Mutations in a nanobody against a phenylalanine-tRNA ligase

The target is the alpha subunit of a bacterial phenylalanine-tRNA ligase.

Target sequence: MYKSDKSICYCTNIRRISNAITNYYDNALKETGLSVPQYDLLLTLSRLEKANTTQWAKHVGLERTTMVRNAQLLQSRGFIERTEGPGKTYTLSKKGQKALEKASMLWVRTQMKIKSFLGKEDVAAIMRIESKIQNLPSD

Starting nanobody, numbered sequentially rather than by an antibody scheme: QLQLVESGGGLVQAGGSMRLSCAASGSLDWYVDGWHRQAPGKQRELVAAIMRDLTYYDDSVKGRFTISRDNTKNTVYLQMNSLKVEDTAVYYCARVDDDFDHTMYWGQGTQVTVSS

A model of the two together, with the target as the first chain:
């Protein structure tokens, strides 16, 4: 087959882009032991100083049962520890704080690499597309 | 609104030293301050970053540059020693906001020129 017209599903295309960029960031953070979602969880906990799973879930926009599972995993890996407070209240462990700080530095470096690779116009287009899609009418 | 103003750039001889300052106006939580540079015809690159007591340096500047922060003056510094011609660039300070979007704020830049 030498030539064909192609029509690509926009939903599939966006999902592939999301997966590809997420994998790039996860790889950039791998030496910290954190995935990008876990990095965001620890950053939020650091900002709160301490939080139970209800408070933590509210701030990151996760369902509470999902947060309980994430907290158990992060605790088992030594990134968070129990502390004083209502319910199961957590704070960053020493290991978690060091991992978060390293991940934050790697994140900045990764942001600069992505901006350089894509260029200003493509980065700006991503932001415009996100904004437009949020206003997509329902029928 | 956060504003970042760099100062301290200029012309310096190779082997010399220079200190850049970045004064932030406006308050609020942030978690990473950094210095970036852009040489002519090259992409902007991270040179050094600081979060609390943790620092990061690009390999090209390790041992020669030191980033520091004075929280009482809301100011970030870059001490540059043993300067090389290759360090010639426009230097930008940047701050990553502690918000959901991790917004990066940039200064206008200050020129550093290292002559042989």
């Amino acid at each position: 087959m030498y030539k064909s017209d192609k029509s690509i599903c926009y939903c599939t295309n966006i999902r592939r882009i999301s997966n590809a960029i997420t994998n790039y960031y996860d790889n950039a953070l791998k030496e910290t032991g954190l995935s990008v979602p876990q990095y965001d969880l620890l950053l939020t906990l650091s900002r709160l100083e301490k939080a139970n799973t209800t408070q933590w879930a509210k701030h990151v926009g996760l369902e509470r049962t999902t947060m309980v599972r994430n907290a158990q995993l992060l605790q088992s890996r030594g990134f968070i520890e129990r502390t004083e407070g209502p319910g199961k209240t957590y704070t960053l462990s020493k290991k978690g704080q060091k991992a978060l700080e390293k991940a934050s530095m790697l994140w900045v470096r990764t942001q600069m690499k992505i901006k350089s690779f894509l260029g200003k116009e493509d980065v700006a287009a991503i932001m415009r597309i996100e904004s437009k899609i949020q206003n997509l009418p329902s029928d | 609104q956060l504003q970042l103003v760099e100062s301290g750039g200029g012309l310096v001889q190779a082997g010399g030293s220079m200190r850049l300052s970045c004064a932030a106006s406006g308050s609020l939580d942030w978690y990473v301050d950094g210095w970036h540079r852009q040489a002519p015809g090259k992409q902007r690159e991270l040179v050094a970053a600081i979060m609390r007591d943790l620092t990061y340096y690009d390999d090209s500047v390790k041992g020669r540059f030191t980033i520091s922060r004075d929280n009482t003056k809301n100011t970030v510094y870059l001490q540059m020693n043993s300067l090389k011609v290759e360090d010639t660039a426009v230097y930008y300070c940047a701050r990553v906001d502690d918000d959901f979007d991790h917004t990066m704020y940039w200064g206008q830049g200050t020129q550093v020129t290292v002559s042989s």

All structures and binding effects here are computed rather than measured, so they may be mistaken.

1. Does the Asp98Leu variant, in CDR3, enhance binding to the target? Yes, predicted binding improves greatly, and this becomes the parent sequence. The starting nanobody cannot be placed reliably on the target, so there are no old contacts to compare. Leu98 rests against target Leu43 and Ser104 and makes a backbone hydrogen bond with target Arg47. This partly nonpolar site probably accepts a hydrocarbon more readily than a charge.

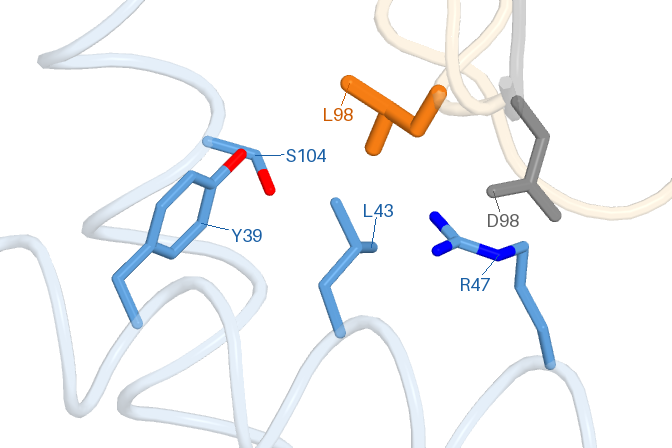
Asp98Leu, with the old side chain in gray, the new one in orange, and target Tyr39, Leu43, Arg47 and Ser104 in blue. These views use one predicted model apiece and draw its polar contacts as dashes; only those that persist from model to model count as bonds in the text.

2. Does Met104Phe, also in CDR3, hurt binding? No, it is predicted to help a great deal, and it is kept. Methionine only grazes target Val108 and Met112, whereas phenylalanine packs against both, plus Trp107 and Gln111. The broad, rigid ring likely fills this hydrophobic patch better. Among other shifts, binder Asp99 gains a salt bridge to target Arg47.

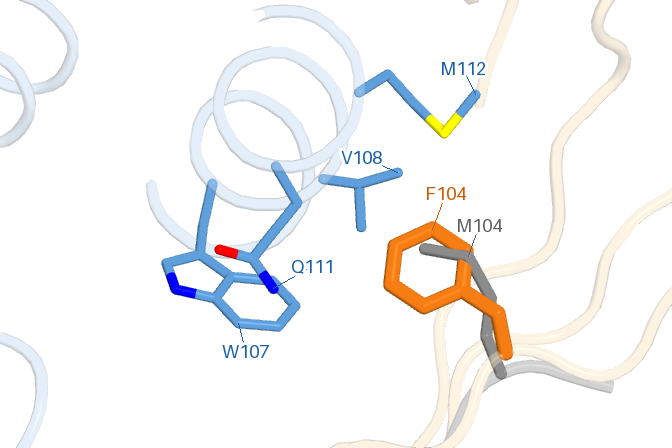
Met104Phe beside target Trp107, Val108, Gln111 and Met112.

3. Is binding preserved, improved, or reduced following Val96Met in CDR3? Reduced, the prediction says, so valine stays. Methionine keeps valine's contact with target Val108 and reaches target Trp107, but binder Phe104 loses that tryptophan and binder Asp99 loses its salt bridge. The longer chain may crowd a well-placed neighbor.

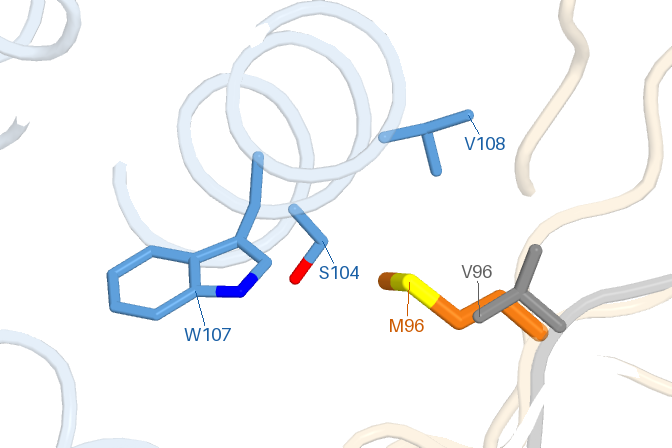
Val96Met beside target Ser104, Trp107 and Val108.

4. Does Leu54Asn, in CDR2, enhance binding? Yes, modelled binding improves, and the mutation joins the parent sequence. Leucine lies against target Lys98 and Glu101. Asparagine still touches Glu101, adds target Met105 and hydrogen-bonds to the Lys98 backbone. A small polar group seems better suited to these charged surroundings.

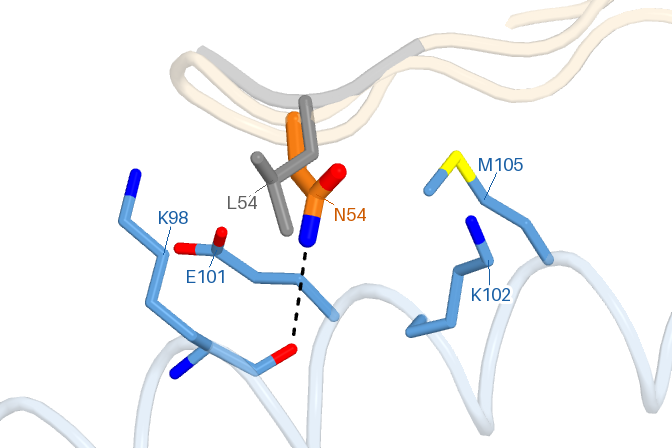
Leu54Asn beside target Lys98, Glu101, Lys102 and Met105.

5. Does Arg52Asn/His102Asn, spanning CDR2 and CDR3, hurt binding? No, computed binding is essentially unchanged, and the pair is set aside. Binder position 52 trades a salt bridge with target Glu101 for a hydrogen bond, while position 102 touches target Trp107 with either side chain. Both keep their partners, which may explain the tie.

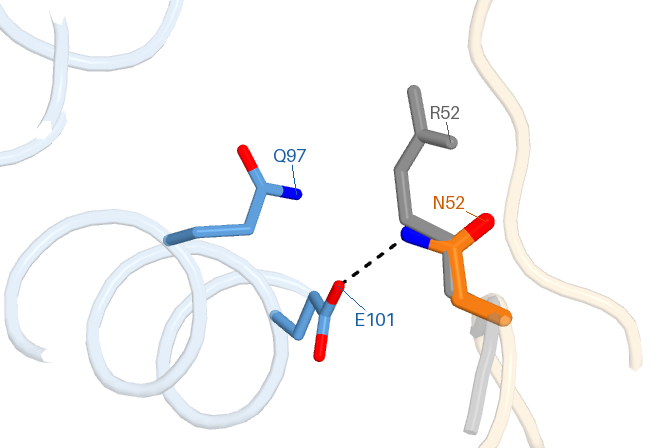
Arg52Asn beside target Gln97 and Glu101.

6. Is binding preserved, improved, or reduced following Met51Arg in CDR2? It is predicted to be reduced, and methionine stays. Both residues pack against target Glu101, and arginine adds a salt bridge to it. However, binder Asn54 loses its hold on target Lys98 and Met105, so the new charge pair may come at the cost of the loop's fit.

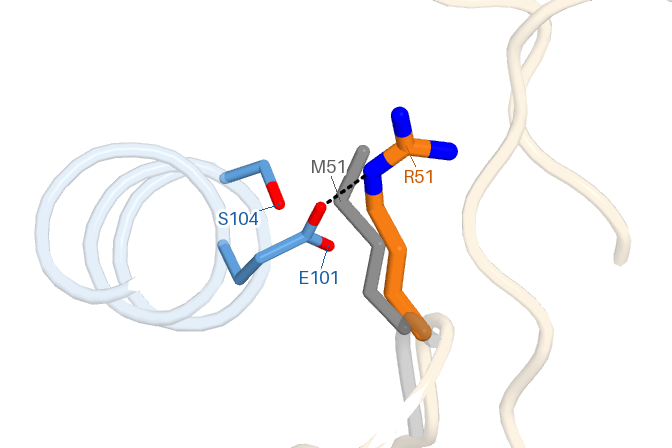
Met51Arg beside target Glu101 and Ser104.

7. Does the Phe100Arg variant, in CDR3, enhance binding? No, predicted binding is about the same, and the parent sequence stands. Phenylalanine merely brushes target Arg47, and arginine finds no lasting partner, suggesting that this side chain contributes little.

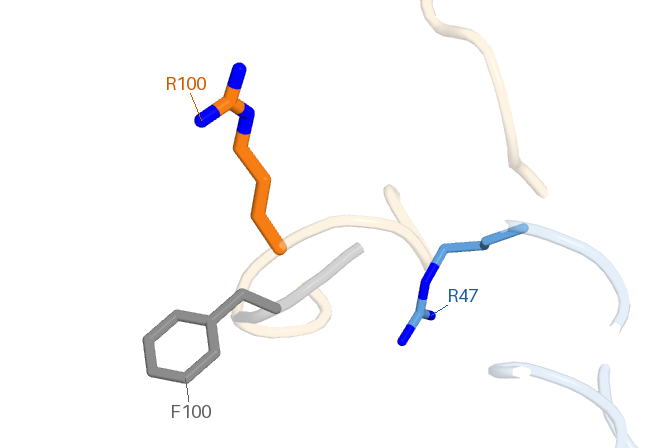
Phe100Arg with target Arg47.

8. Does Asp29Arg, in CDR1, hurt binding? No, modelled binding hardly moves, and the variant is not adopted. Aspartate has no stable contact, while arginine hydrogen-bonds to the backbone of target Arg47. Such a bond may be worth little more than the bonds to water it replaces.

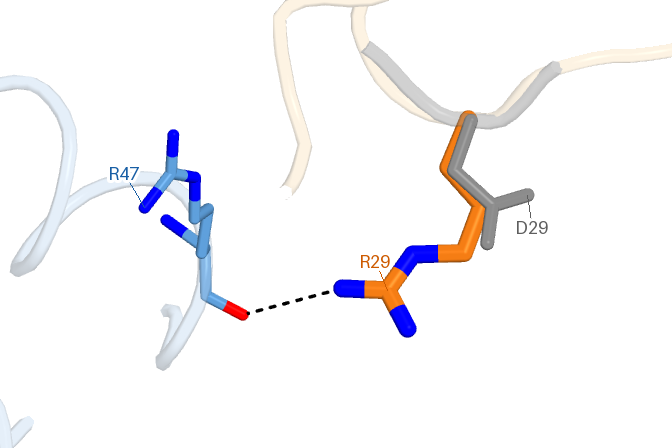
Asp29Arg with target Arg47.

9. Is binding preserved, improved, or reduced following Met51His? Reduced in the prediction, so methionine again stays. Histidine keeps the contact with target Glu101 and adds target Met105, which does not explain the loss. Since arginine also fares worse, the position may prefer a flexible, nonpolar chain.

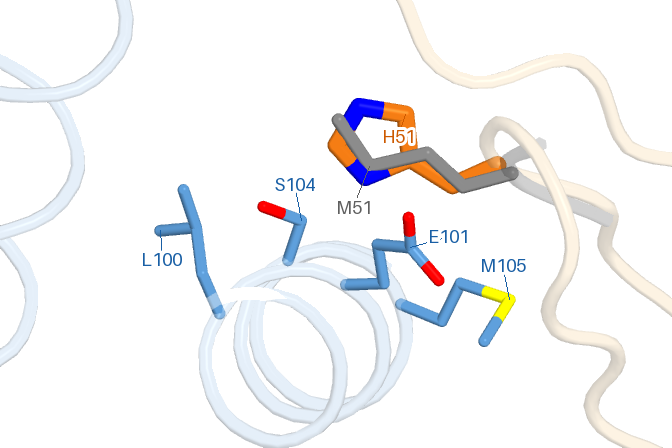
Met51His beside target Leu100, Glu101, Ser104 and Met105.

10. Does Arg52Asn alone enhance binding? No, binding is predicted to be unaltered, and arginine remains. The salt bridge to target Glu101 again gives way to a hydrogen bond, with packing intact. A neutral polar partner apparently serves about as well.

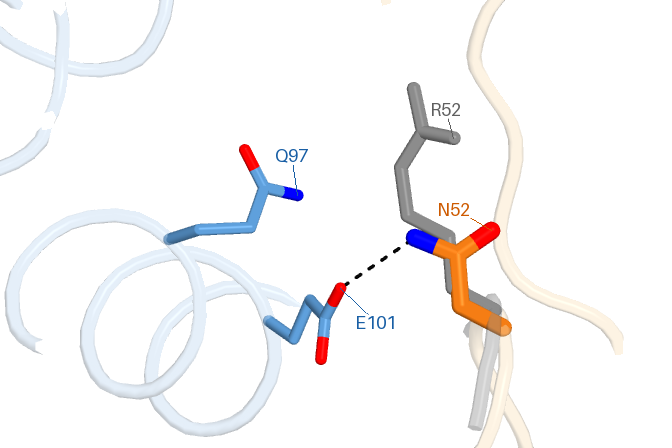
Arg52Asn on its own, beside target Gln97 and Glu101.

11. Does Arg52Lys hurt binding? No, computed binding is essentially unchanged, as is the parent sequence. Lysine keeps the positive charge and still lies against target Glu101, but forms no salt bridge. That bridge therefore looks dispensable.

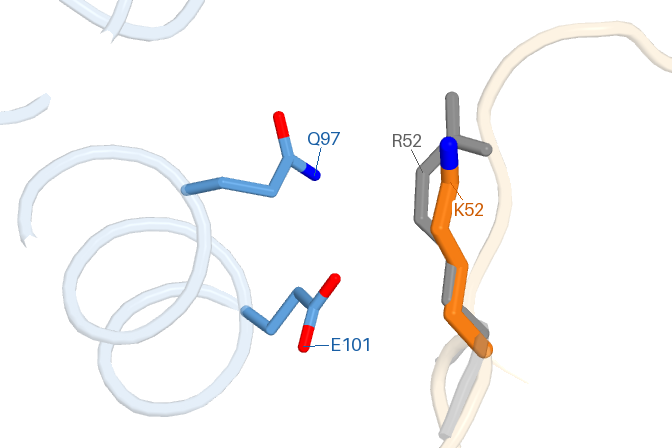
Arg52Lys beside target Gln97 and Glu101.

12. Is binding preserved, improved, or reduced following Ala49Ile/Asp99Ile, in CDR2 and CDR3? Predicted binding is sharply reduced, and both are dropped. Binder Ile49 adds target Val108 to alanine's contact with Met105, while binder Ile99 replaces the salt bridge to target Arg47 with packing on Leu43 and Arg47. Meanwhile, the binder's framework residues Gln43, Arg44 and Leu46 lose target Ser116, Met112 and Val108, respectively. Added bulk may lever the framework off the helix, but neither mutation can be blamed individually.

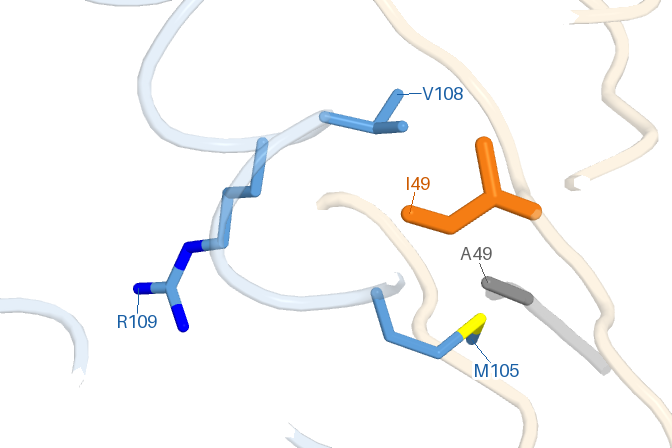
Ala49Ile beside target Met105, Val108 and Arg109.

13. Does the Asp29Arg/Trp30Ile variant, in CDR1, enhance binding? Yes, it is predicted to, and both mutations enter the parent sequence. Where aspartate had no steady partner, Arg29 lies along target Arg47, bonds to its backbone and forms a salt bridge with target Glu49. Ile30 keeps tryptophan's contacts with target Ser46 and Arg47. Binder Leu98 shifts from target Leu43 to Trp107, and binder Asp99 loses its salt bridge. Because Asp29Arg alone is neutral, the smaller residue at 30 appears to matter, either in itself or by letting arginine settle closer.

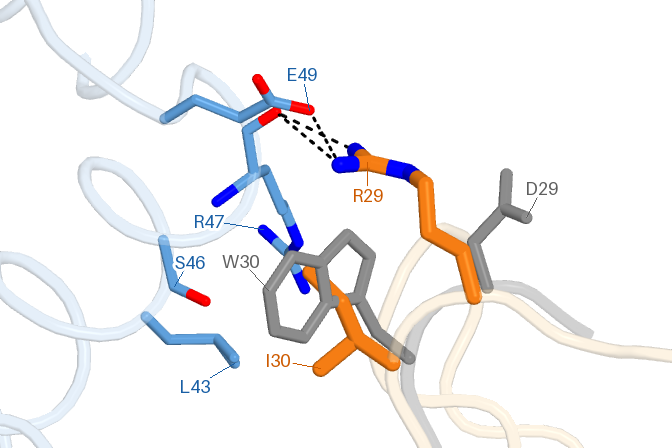
Asp29Arg/Trp30Ile beside target Leu43, Ser46, Arg47 and Glu49.

14. Does Tyr56Gln, in CDR2, hurt binding? No, modelled binding stays much the same, and tyrosine is retained. Glutamine still touches target Met105 and Leu106 but gives up packing and a hydrogen bond with target Arg109. Binder Asn54 also loses its bond to the backbone of target Lys98. The contacts do not reveal why these losses cost so little.

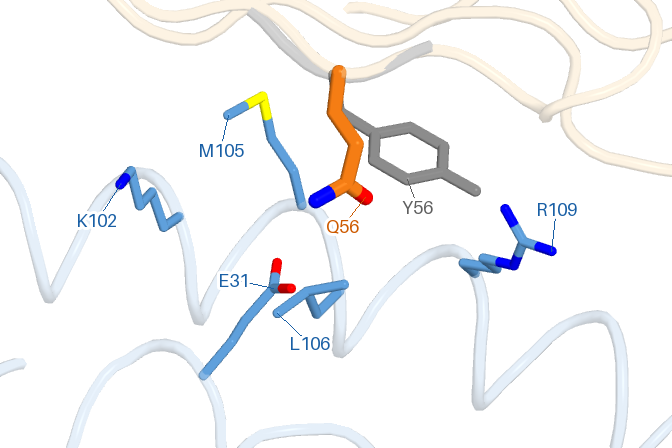
Tyr56Gln with target Glu31, Lys102, Met105, Leu106 and Arg109.

15. Is binding preserved, improved, or reduced following Arg52Asn in the updated parent sequence? Preserved, by prediction, and arginine stays. Here arginine touches target Gln97 as well as bridging to Glu101, while asparagine offers only packing and a hydrogen bond with Glu101. That contact again seems sufficient.

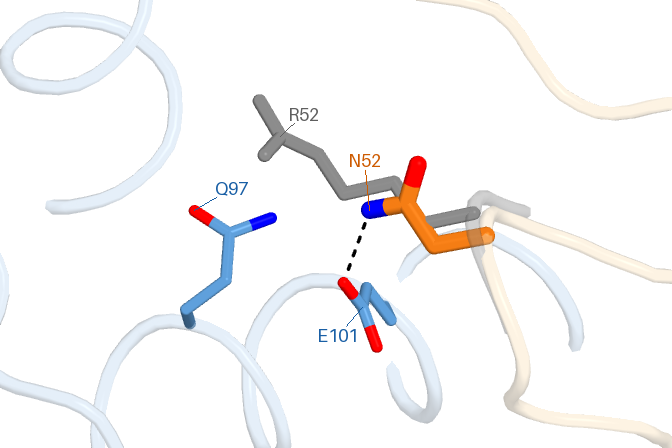
Arg52Asn in the updated parent sequence, beside target Gln97 and Glu101.

16. Does Asn54Asp enhance binding? No, predicted binding is about level, so asparagine remains. Aspartate swaps the hydrogen bond to the backbone of target Lys98 for a salt bridge with that lysine, loses target Met105 and brings its negative charge near target Glu101. Attraction and repulsion may roughly cancel.

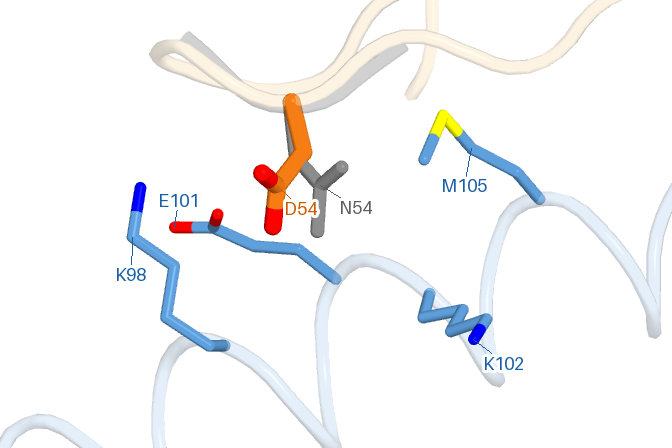
Asn54Asp beside target Lys98, Glu101, Lys102 and Met105.

The best design carries Asp29Arg/Trp30Ile/Leu54Asn/Asp98Leu/Met104Phe. Its interface is modelled with confidence, and it is predicted to bind far better than the start.

Final sequence: QLQLVESGGGLVQAGGSMRLSCAASGSLRIYVDGWHRQAPGKQRELVAAIMRDNTYYDDSVKGRFTISRDNTKNTVYLQMNSLKVEDTAVYYCARVDLDFDHTFYWGQGTQVTVSS

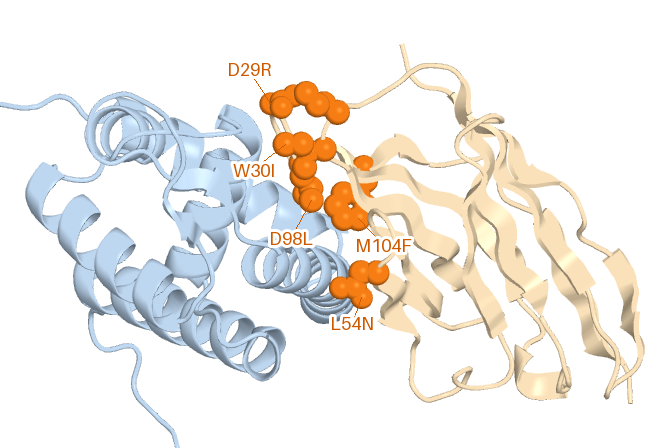
The whole final complex, with the target in pale blue, the binder in pale orange and the side chains that differ from the start as orange spheres.

What, then, does this target want from a binder? Above all, the predictions favor hydrophobic side chains at two CDR3 positions: leucine at 98 and phenylalanine at 104, which together cover target Trp107, Val108 and Met112. In CDR1 they favor arginine at 29 paired with isoleucine at 30, facing target Ser46, Arg47 and Glu49. In CDR2 they favor a small polar residue at 54, near target Lys98 and Glu101, and methionine at 51. Binder positions 52, 56 and 100 tolerate the replacements tried, as does 102 within a pair.

The predictions argue against aspartate at binder position 98, a longer chain such as methionine at 96, arginine or histidine at 51, and isoleucines at 49 and 99 together. Several of these variants gain a contact while other residues lose theirs, so each new contact is best judged by what happens across the whole interface.